# Shaping a minibinder for ScpB

A tyrosine projects from one helix of ScpB, a clostridial subunit of the SMC-Scp complex, into a site it shares with several phenylalanines and a few charged side chains. A 65-residue minibinder was modelled against this surface. All structures and binding outcomes here came from computer prediction, and none was measured experimentally.

Target sequence: MTINSWAVIECILFMSSEPVALETLTKISGFDREEVLAALEDLRSVYREKGHSIDVVKVGKGWQICIRPEFSSYAEKLYPVKQKRLSHAALETLSIIAYRQPITRAEIEKIRGVKTDKVIQTLLERGLIAEVGRRKGPGRPLLYGTTAKFLLEFNLKDLSELPPPETFFKKNTDNT

Starting binder: MTLEEKVRNLVKYLKKRFNLDISDEELFNIIYEGAKKSPNPKAYLLGFLPFVQEEYGDYDKKKIQ

The predicted pose of the binder on its target:
Amino acid sequence: MTINSWAVIECILFMSSEPVALETLTKISGFDREEVLAALEDLRSVYREKGHSIDVVKVGKGWQICIRPEFSSYAEKLYPVKQKRLSHAALETLSIIAYRQPITRAEIEKIRGVKTDKVIQTLLERGLIAEVGRRKGPGRPLLYGTTAKFLLEFNLKDLSELPPPETFFKKNTDNT
Amino acid sequence: MTLEEKVRNLVKYLKKRFNLDISDEELFNIIYEGAKKSPNPKAYLLGFLPFVQEEYGDYDKKKIQ
């Protein structure tokens, strides 16, 4: 029986604890780039057609097997281990980006009053924010915004489902 | 982690992070009751963060920090 190319790719992704880059997939599998990309699509189709609880997603420049969001609560019940959470500092920075995007690092630092280089790096690595452009002017600093993964992690269809700022102000809590 | 535990940890962080003119107990109740009533408590807790200092901050102490 021949080994299907998508099964080889599945094996590599299953054994990895991190997203696997295309170059790594080609090296390990021995498949060329187009064969790997086709195998990834085939694997995704197999998971979708059978209603699997897992999917193959692109995370940054790599691919990873992930539990689909609607099944994540089962994994949490099986392994109720704390501490995959973002720090409160990272959550504070993420919230500023979510409400004020597109925004530069310098603008975030002005609001927070502290350096944010490492926190921004963490949020980028987690795929919760991305570079969405550059601001005009000297230095042409990068602009950050939230991603589709951010929406999924916070159970949002789109950014309009974020609580409006008025929700949090005492002055705007008049009865209706 | 329960919603109550999440909010207690958040209050601890906020009181250490900012000089807030509100008791720990009162801040906990405000956040916890708001999150409980929200259709999306996770987004509610996230959204609370950027506005807490303006609503409960001690402005004079903020200038020193």

At the start, the binder's helix 3 supplied most of the nonpolar contact, while Y13 and R17 in its helix 1 made polar contacts with target E92. Each variant was compared with the baseline, the best design up to that point. Below, residues numbered up to 65 belong to the binder, and higher numbers to the target.

## 1. F51→Y

Status of F51→Y: predicted affinity fell far below the baseline. In helix 3, F51 had rested against target Y99, P165, F168 and F169. Tyrosine gained a hydrogen bond to the F168 backbone but let go of Y99 and P165. In this pose, the new bond apparently could not repay the lost packing.

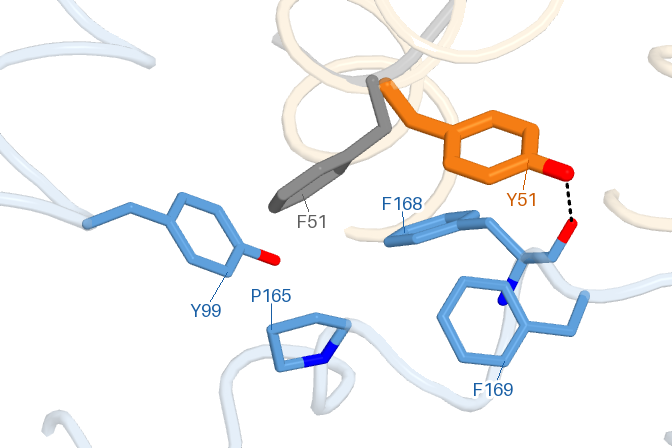
F51→Y beside target Y99, P165, F168 and F169, with the old side chain gray, the new one orange and target residues blue. The close-ups each come from a single predicted structure, whose polar contacts are dashed; the discussion ignores those that don't recur across predictions.

## 2. F18→Y and L49→F

Checked in silico, F18→Y with L49→F looked like a major downgrade. Loop residue F18 had only grazed target E92, while L49 in helix 3 lay against L91 and E92. The variant could not be placed reliably on the target. A ring may have crowded the leucine's space, but this pair could not separate the two effects.

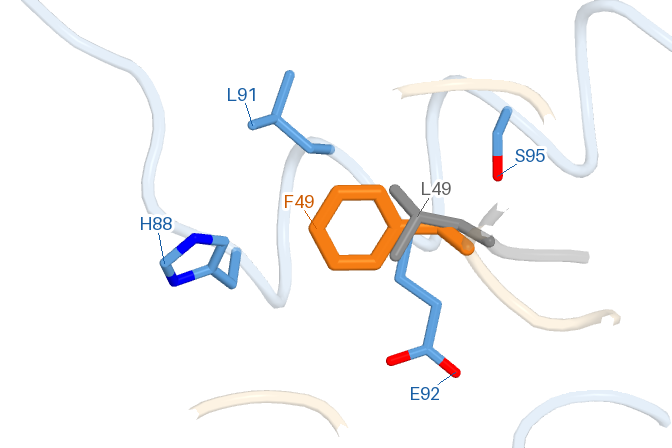
L49→F near target H88, L91, E92 and S95.

## 3. N9→D and Q53→A

Predicted binding after N9→D and Q53→A was stronger, and this variant became the baseline. Position 9 in helix 1 brushed target H88 before and after, and position 53 in helix 3 made no lasting contact in either form. Elsewhere, Y13 gained a hydrogen bond to target R112, and E54 met F169. The benefit may have been indirect, and neither mutation could be credited alone.

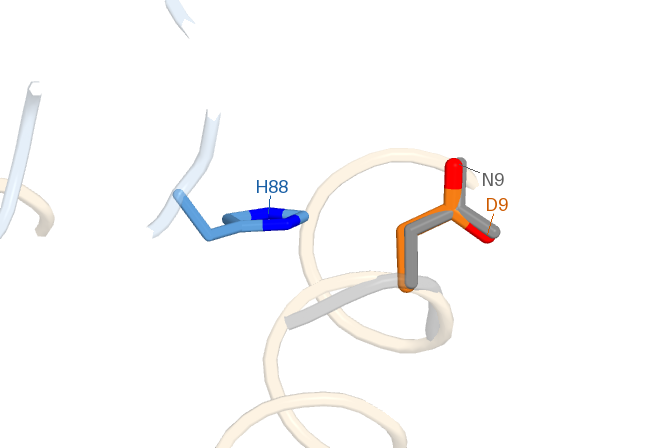
N9→D beside target H88.

## 4. K42→Q and F48→L

K42→Q and F48→L, both in helix 3, made a likely poorer binder than the baseline. Neutral glutamine stayed against target F154 but lost lysine's salt bridge and backbone hydrogen bond to E153. L48 still touched F168. The pose shifted, bringing the binder's tail against target I111 and R100 but pulling F51 off Y99 and P165. Either mutation could have been responsible.

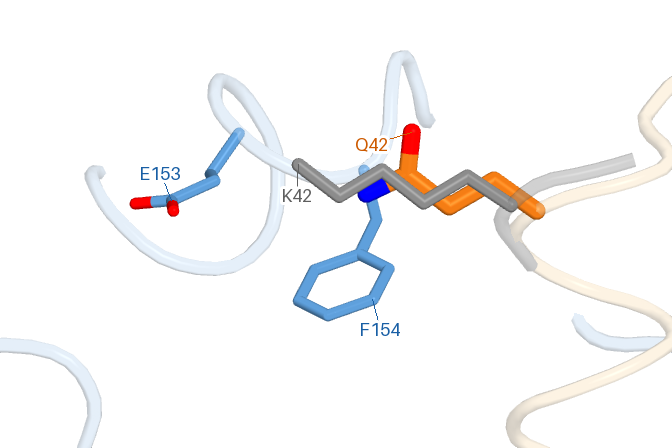
K42→Q beside target E153 and F154.

## 5. L46→M and G47→M

Computationally, the binder carrying L46→M and G47→M bound far less favorably than the baseline. In helix 3, L46 had nestled among target L91, S95, F150 and F154, with G47 skimming Y99 and F168. No dependable binding geometry emerged. Replacing glycine with a long side chain may have prevented close approach, or methionine may have fitted the leucine's pocket poorly.

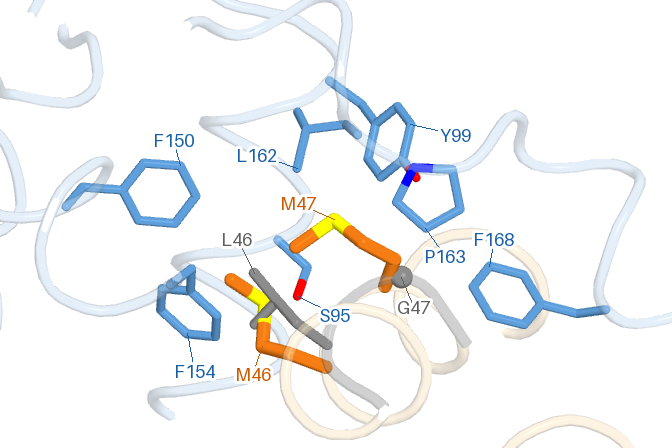
L46→M and G47→M near target S95, Y99, F150, F154 and F168.

## 6. Y56→Q

Status of Y56→Q: predicted affinity diminished. Neither side chain at this helix 3 position held on to the target. Yet F51 lost target Y99 and P165, and E55 lost F169, although Y59 reached I111. The tyrosine may have supported the binder's own structure.

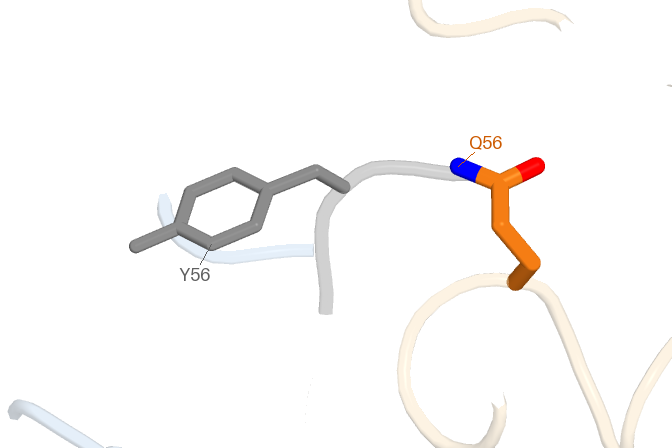
Y56→Q, with no target residue close enough to be drawn.

## 7. Y56→F

Checked in silico, Y56→F looked like a severe downgrade. Phenylalanine removed only the hydroxyl and, like tyrosine, made no persistent target contact. The contacts did not explain the loss, but keeping the ring was evidently not enough.

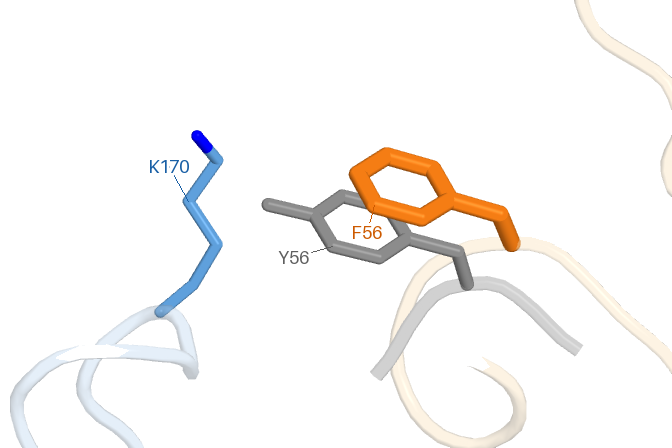
Y56→F near target K170.

## 8. F48→L and F51→I

Predicted binding after F48→L and F51→I was much weaker. L48 kept target F168, while I51 kept P165, F168 and F169 but no longer reached Y99. E54 also left F169, although L10 met H88. Smaller aliphatic side chains probably covered this aromatic patch less well, though their separate costs were unknown.

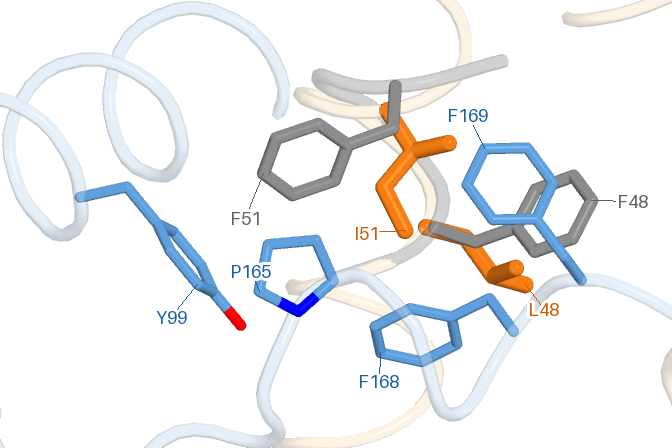
F48→L and F51→I beside target Y99, P165, F168 and F169.

## 9. P50→F

P50→F gave a likely better binder and was carried forward with N9→D and Q53→A. Proline in helix 3 had touched target S95 and Y99. Phenylalanine kept these, extended to I96 and R100, and formed a backbone hydrogen bond to S95.

The pose shifted: A53 settled against target E92 and E54 formed a salt bridge with R100, while L46 left L91 and F51 left Y99 and P165. The ring plausibly filled space that proline had left open, and removing proline may also have eased the helix.

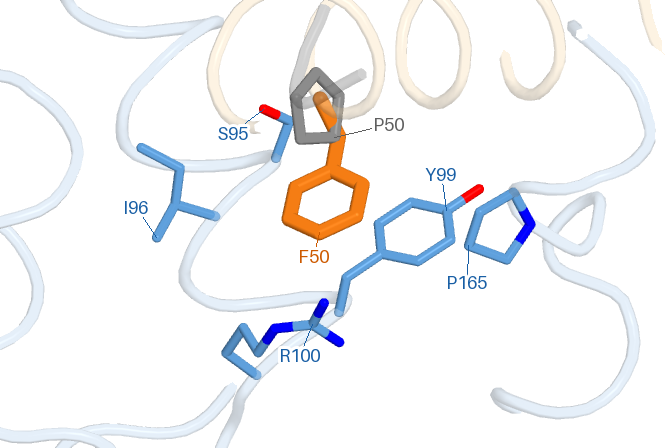
P50→F among target S95, I96, Y99, R100 and P165.

## 10. F18→Y and K42→R

Computationally, the binder carrying F18→Y and K42→R bound comparably to the baseline, which stayed in place. Y18 gained a hydrogen bond to target E92. R42 preserved the contacts with F154 and the E153 backbone but lost the salt bridge. These effects may have cancelled, or both may have been small.

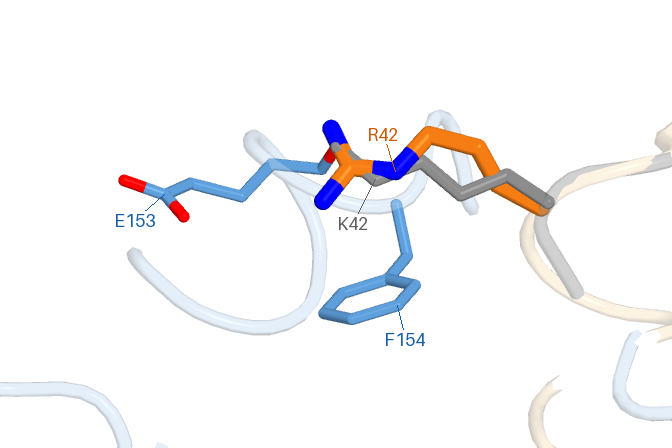
K42→R beside target E153 and F154.

## 11. N19→I and F51→Y

Status of N19→I with F51→Y: predicted affinity was retained, and the baseline stood. Loop position 19 had no stable target contact either way, and Y51 touched target F168 and F169 just as F51 did. Unlike in variant 1, position 51 had no contact with Y99 or P165 left to lose. That may explain the tolerance, although compensation by I19 could not be excluded.

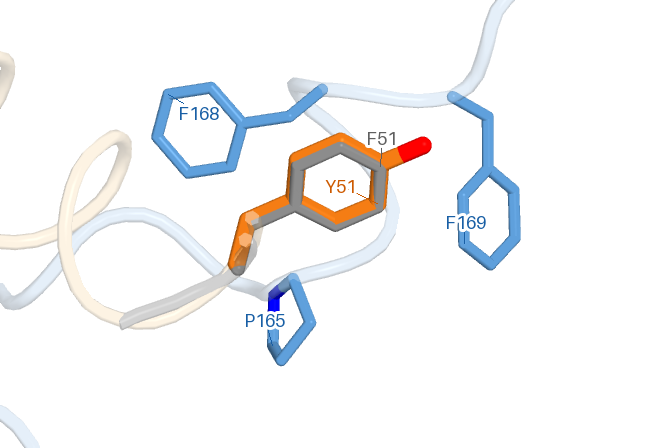
F51→Y beside target P165, F168 and F169.

## 12. F50→I

Checked in silico, F50→I looked like a downgrade. Isoleucine still reached target S95, I96, Y99 and R100, but the backbone hydrogen bond to S95 disappeared. A broad ring seemed to seat the helix better than a compact, branched side chain touching the same neighbours.

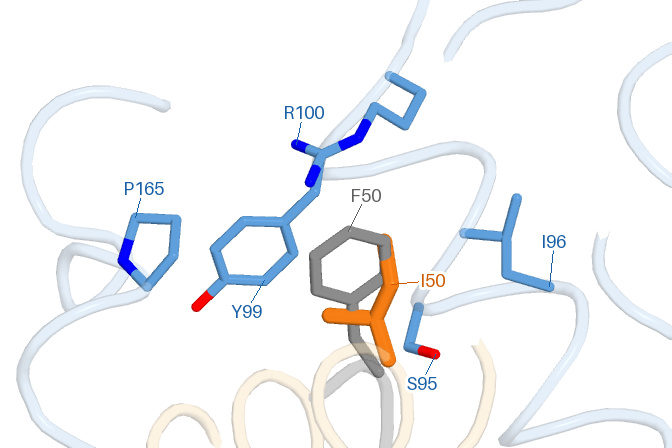
F50→I among target S95, I96, Y99 and R100.

## 13. F18→L and L49→H

Predicted binding after F18→L and L49→H was weaker. L18 lost the slight touch on target E92. H49 kept L91 and E92 and hydrogen-bonded to H88, as did D9, but Y13 lost its bond to R112 and A53 left E92. A polar ring may have suited the leucine's space poorly, though the loop mutation could also have contributed.

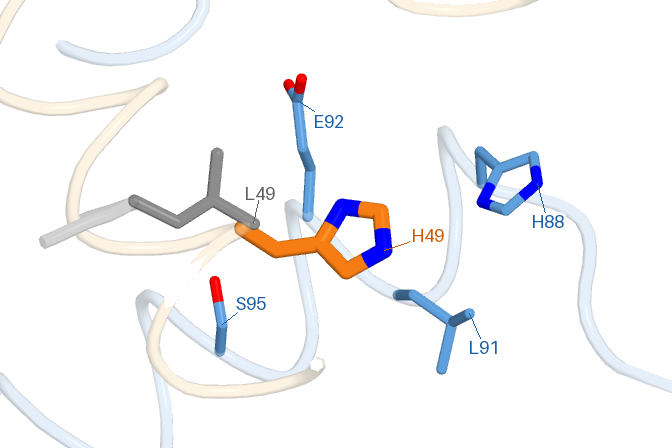
L49→H beside target H88, L91, E92 and S95.

## 14. D9→Y

D9→Y made a likely far poorer binder. Aspartate had sat at the edge of target H88, whereas tyrosine lay against P163 and T167 in a different pose. These contacts therefore did not add to the existing interface, and the bulky ring may have disfavored that arrangement.

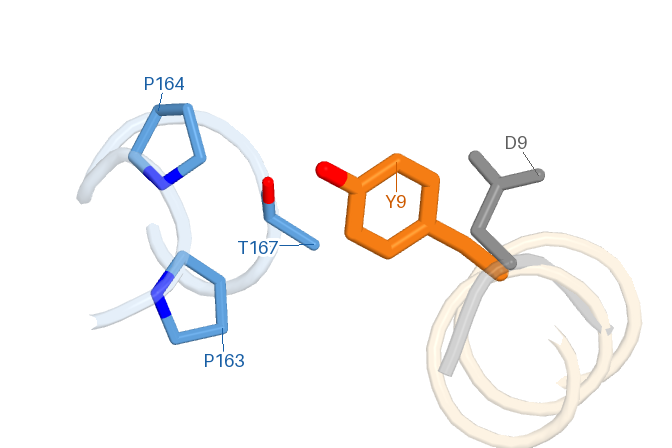
D9→Y with target P163, P164 and T167.

## 15. L49→F

Computationally, the binder carrying L49→F alone bound far less favorably than the baseline. Leucine's fit against target L91 and E92 gave way to a complex too uncertain to interpret. With variants 2 and 13, this suggested that a rigid ring fitted poorly here.

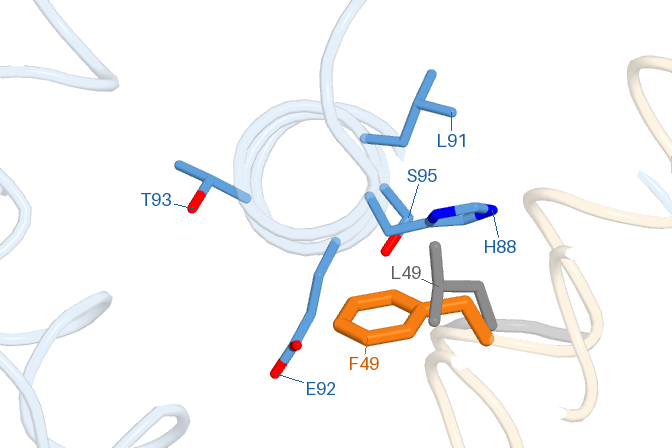
L49→F near target H88, L91, E92 and S95.

## 16. L46→D and G47→Y

Status of L46→D with G47→Y: predicted affinity dropped sharply, and no trustworthy pose was found. L46 had lain against target S95, F150 and F154, with G47 just reaching Y99 and F168. Burying a charge among phenylalanines and forcing a ring into glycine's space were both plausible causes.

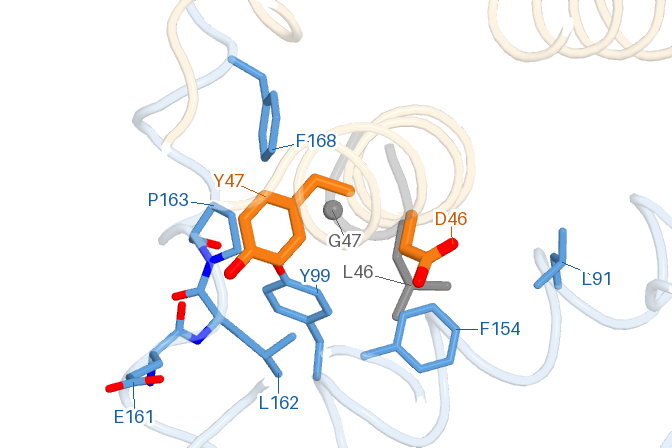
L46→D and G47→Y near target L91, Y99, F154 and F168.

## What the target wants

The best design was variant 9, carrying N9→D, Q53→A and P50→F, and it was predicted to bind far better than the start, with a confidently modelled interface.

Final binder: MTLEEKVRDLVKYLKKRFNLDISDEELFNIIYEGAKKSPNPKAYLLGFLFFVAEEYGDYDKKKIQ

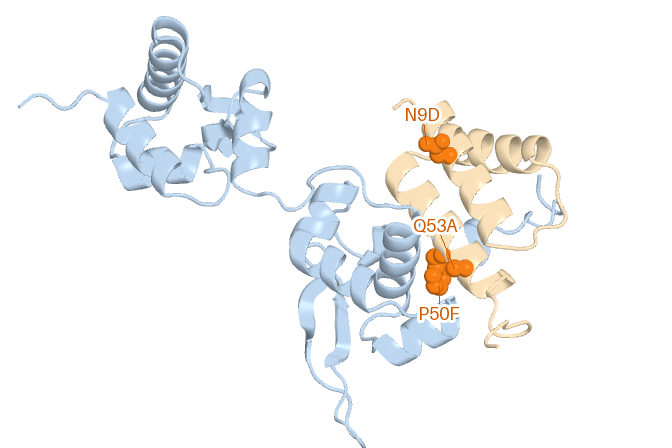
The final complex, with the target pale blue, the binder pale orange and side chains differing from the start as orange spheres.

The predictions favored a largely nonpolar face on binder helix 3. Phenylalanine at 50 covered target S95, I96, Y99 and R100, while aromatics at 44, 48 and 51 gathered around F168. Leucine suited position 46, against F150 and F154, and position 49, against L91 and E92. Glycine remained preferred at 47, though it was only ever changed together with 46.

Polar contacts framed this core: binder Y13 and R17 with target E92 and R112, N40 with the F154 and N155 backbone, K42 with E153, and E54 with R100. Arginine at 42 was tolerated alongside F18→Y, and D9 and A53 were favored as a pair.

The predictions argued against rings at 49, tyrosine at 9, replacing Y56, and the paired changes that enlarged G47 or shrank F48 and F51. Tyrosine at 51 was tolerated only in the later background, alongside N19→I. Overall, they favored a well-fitted nonpolar core, and an added hydrogen bond was no guarantee of improvement.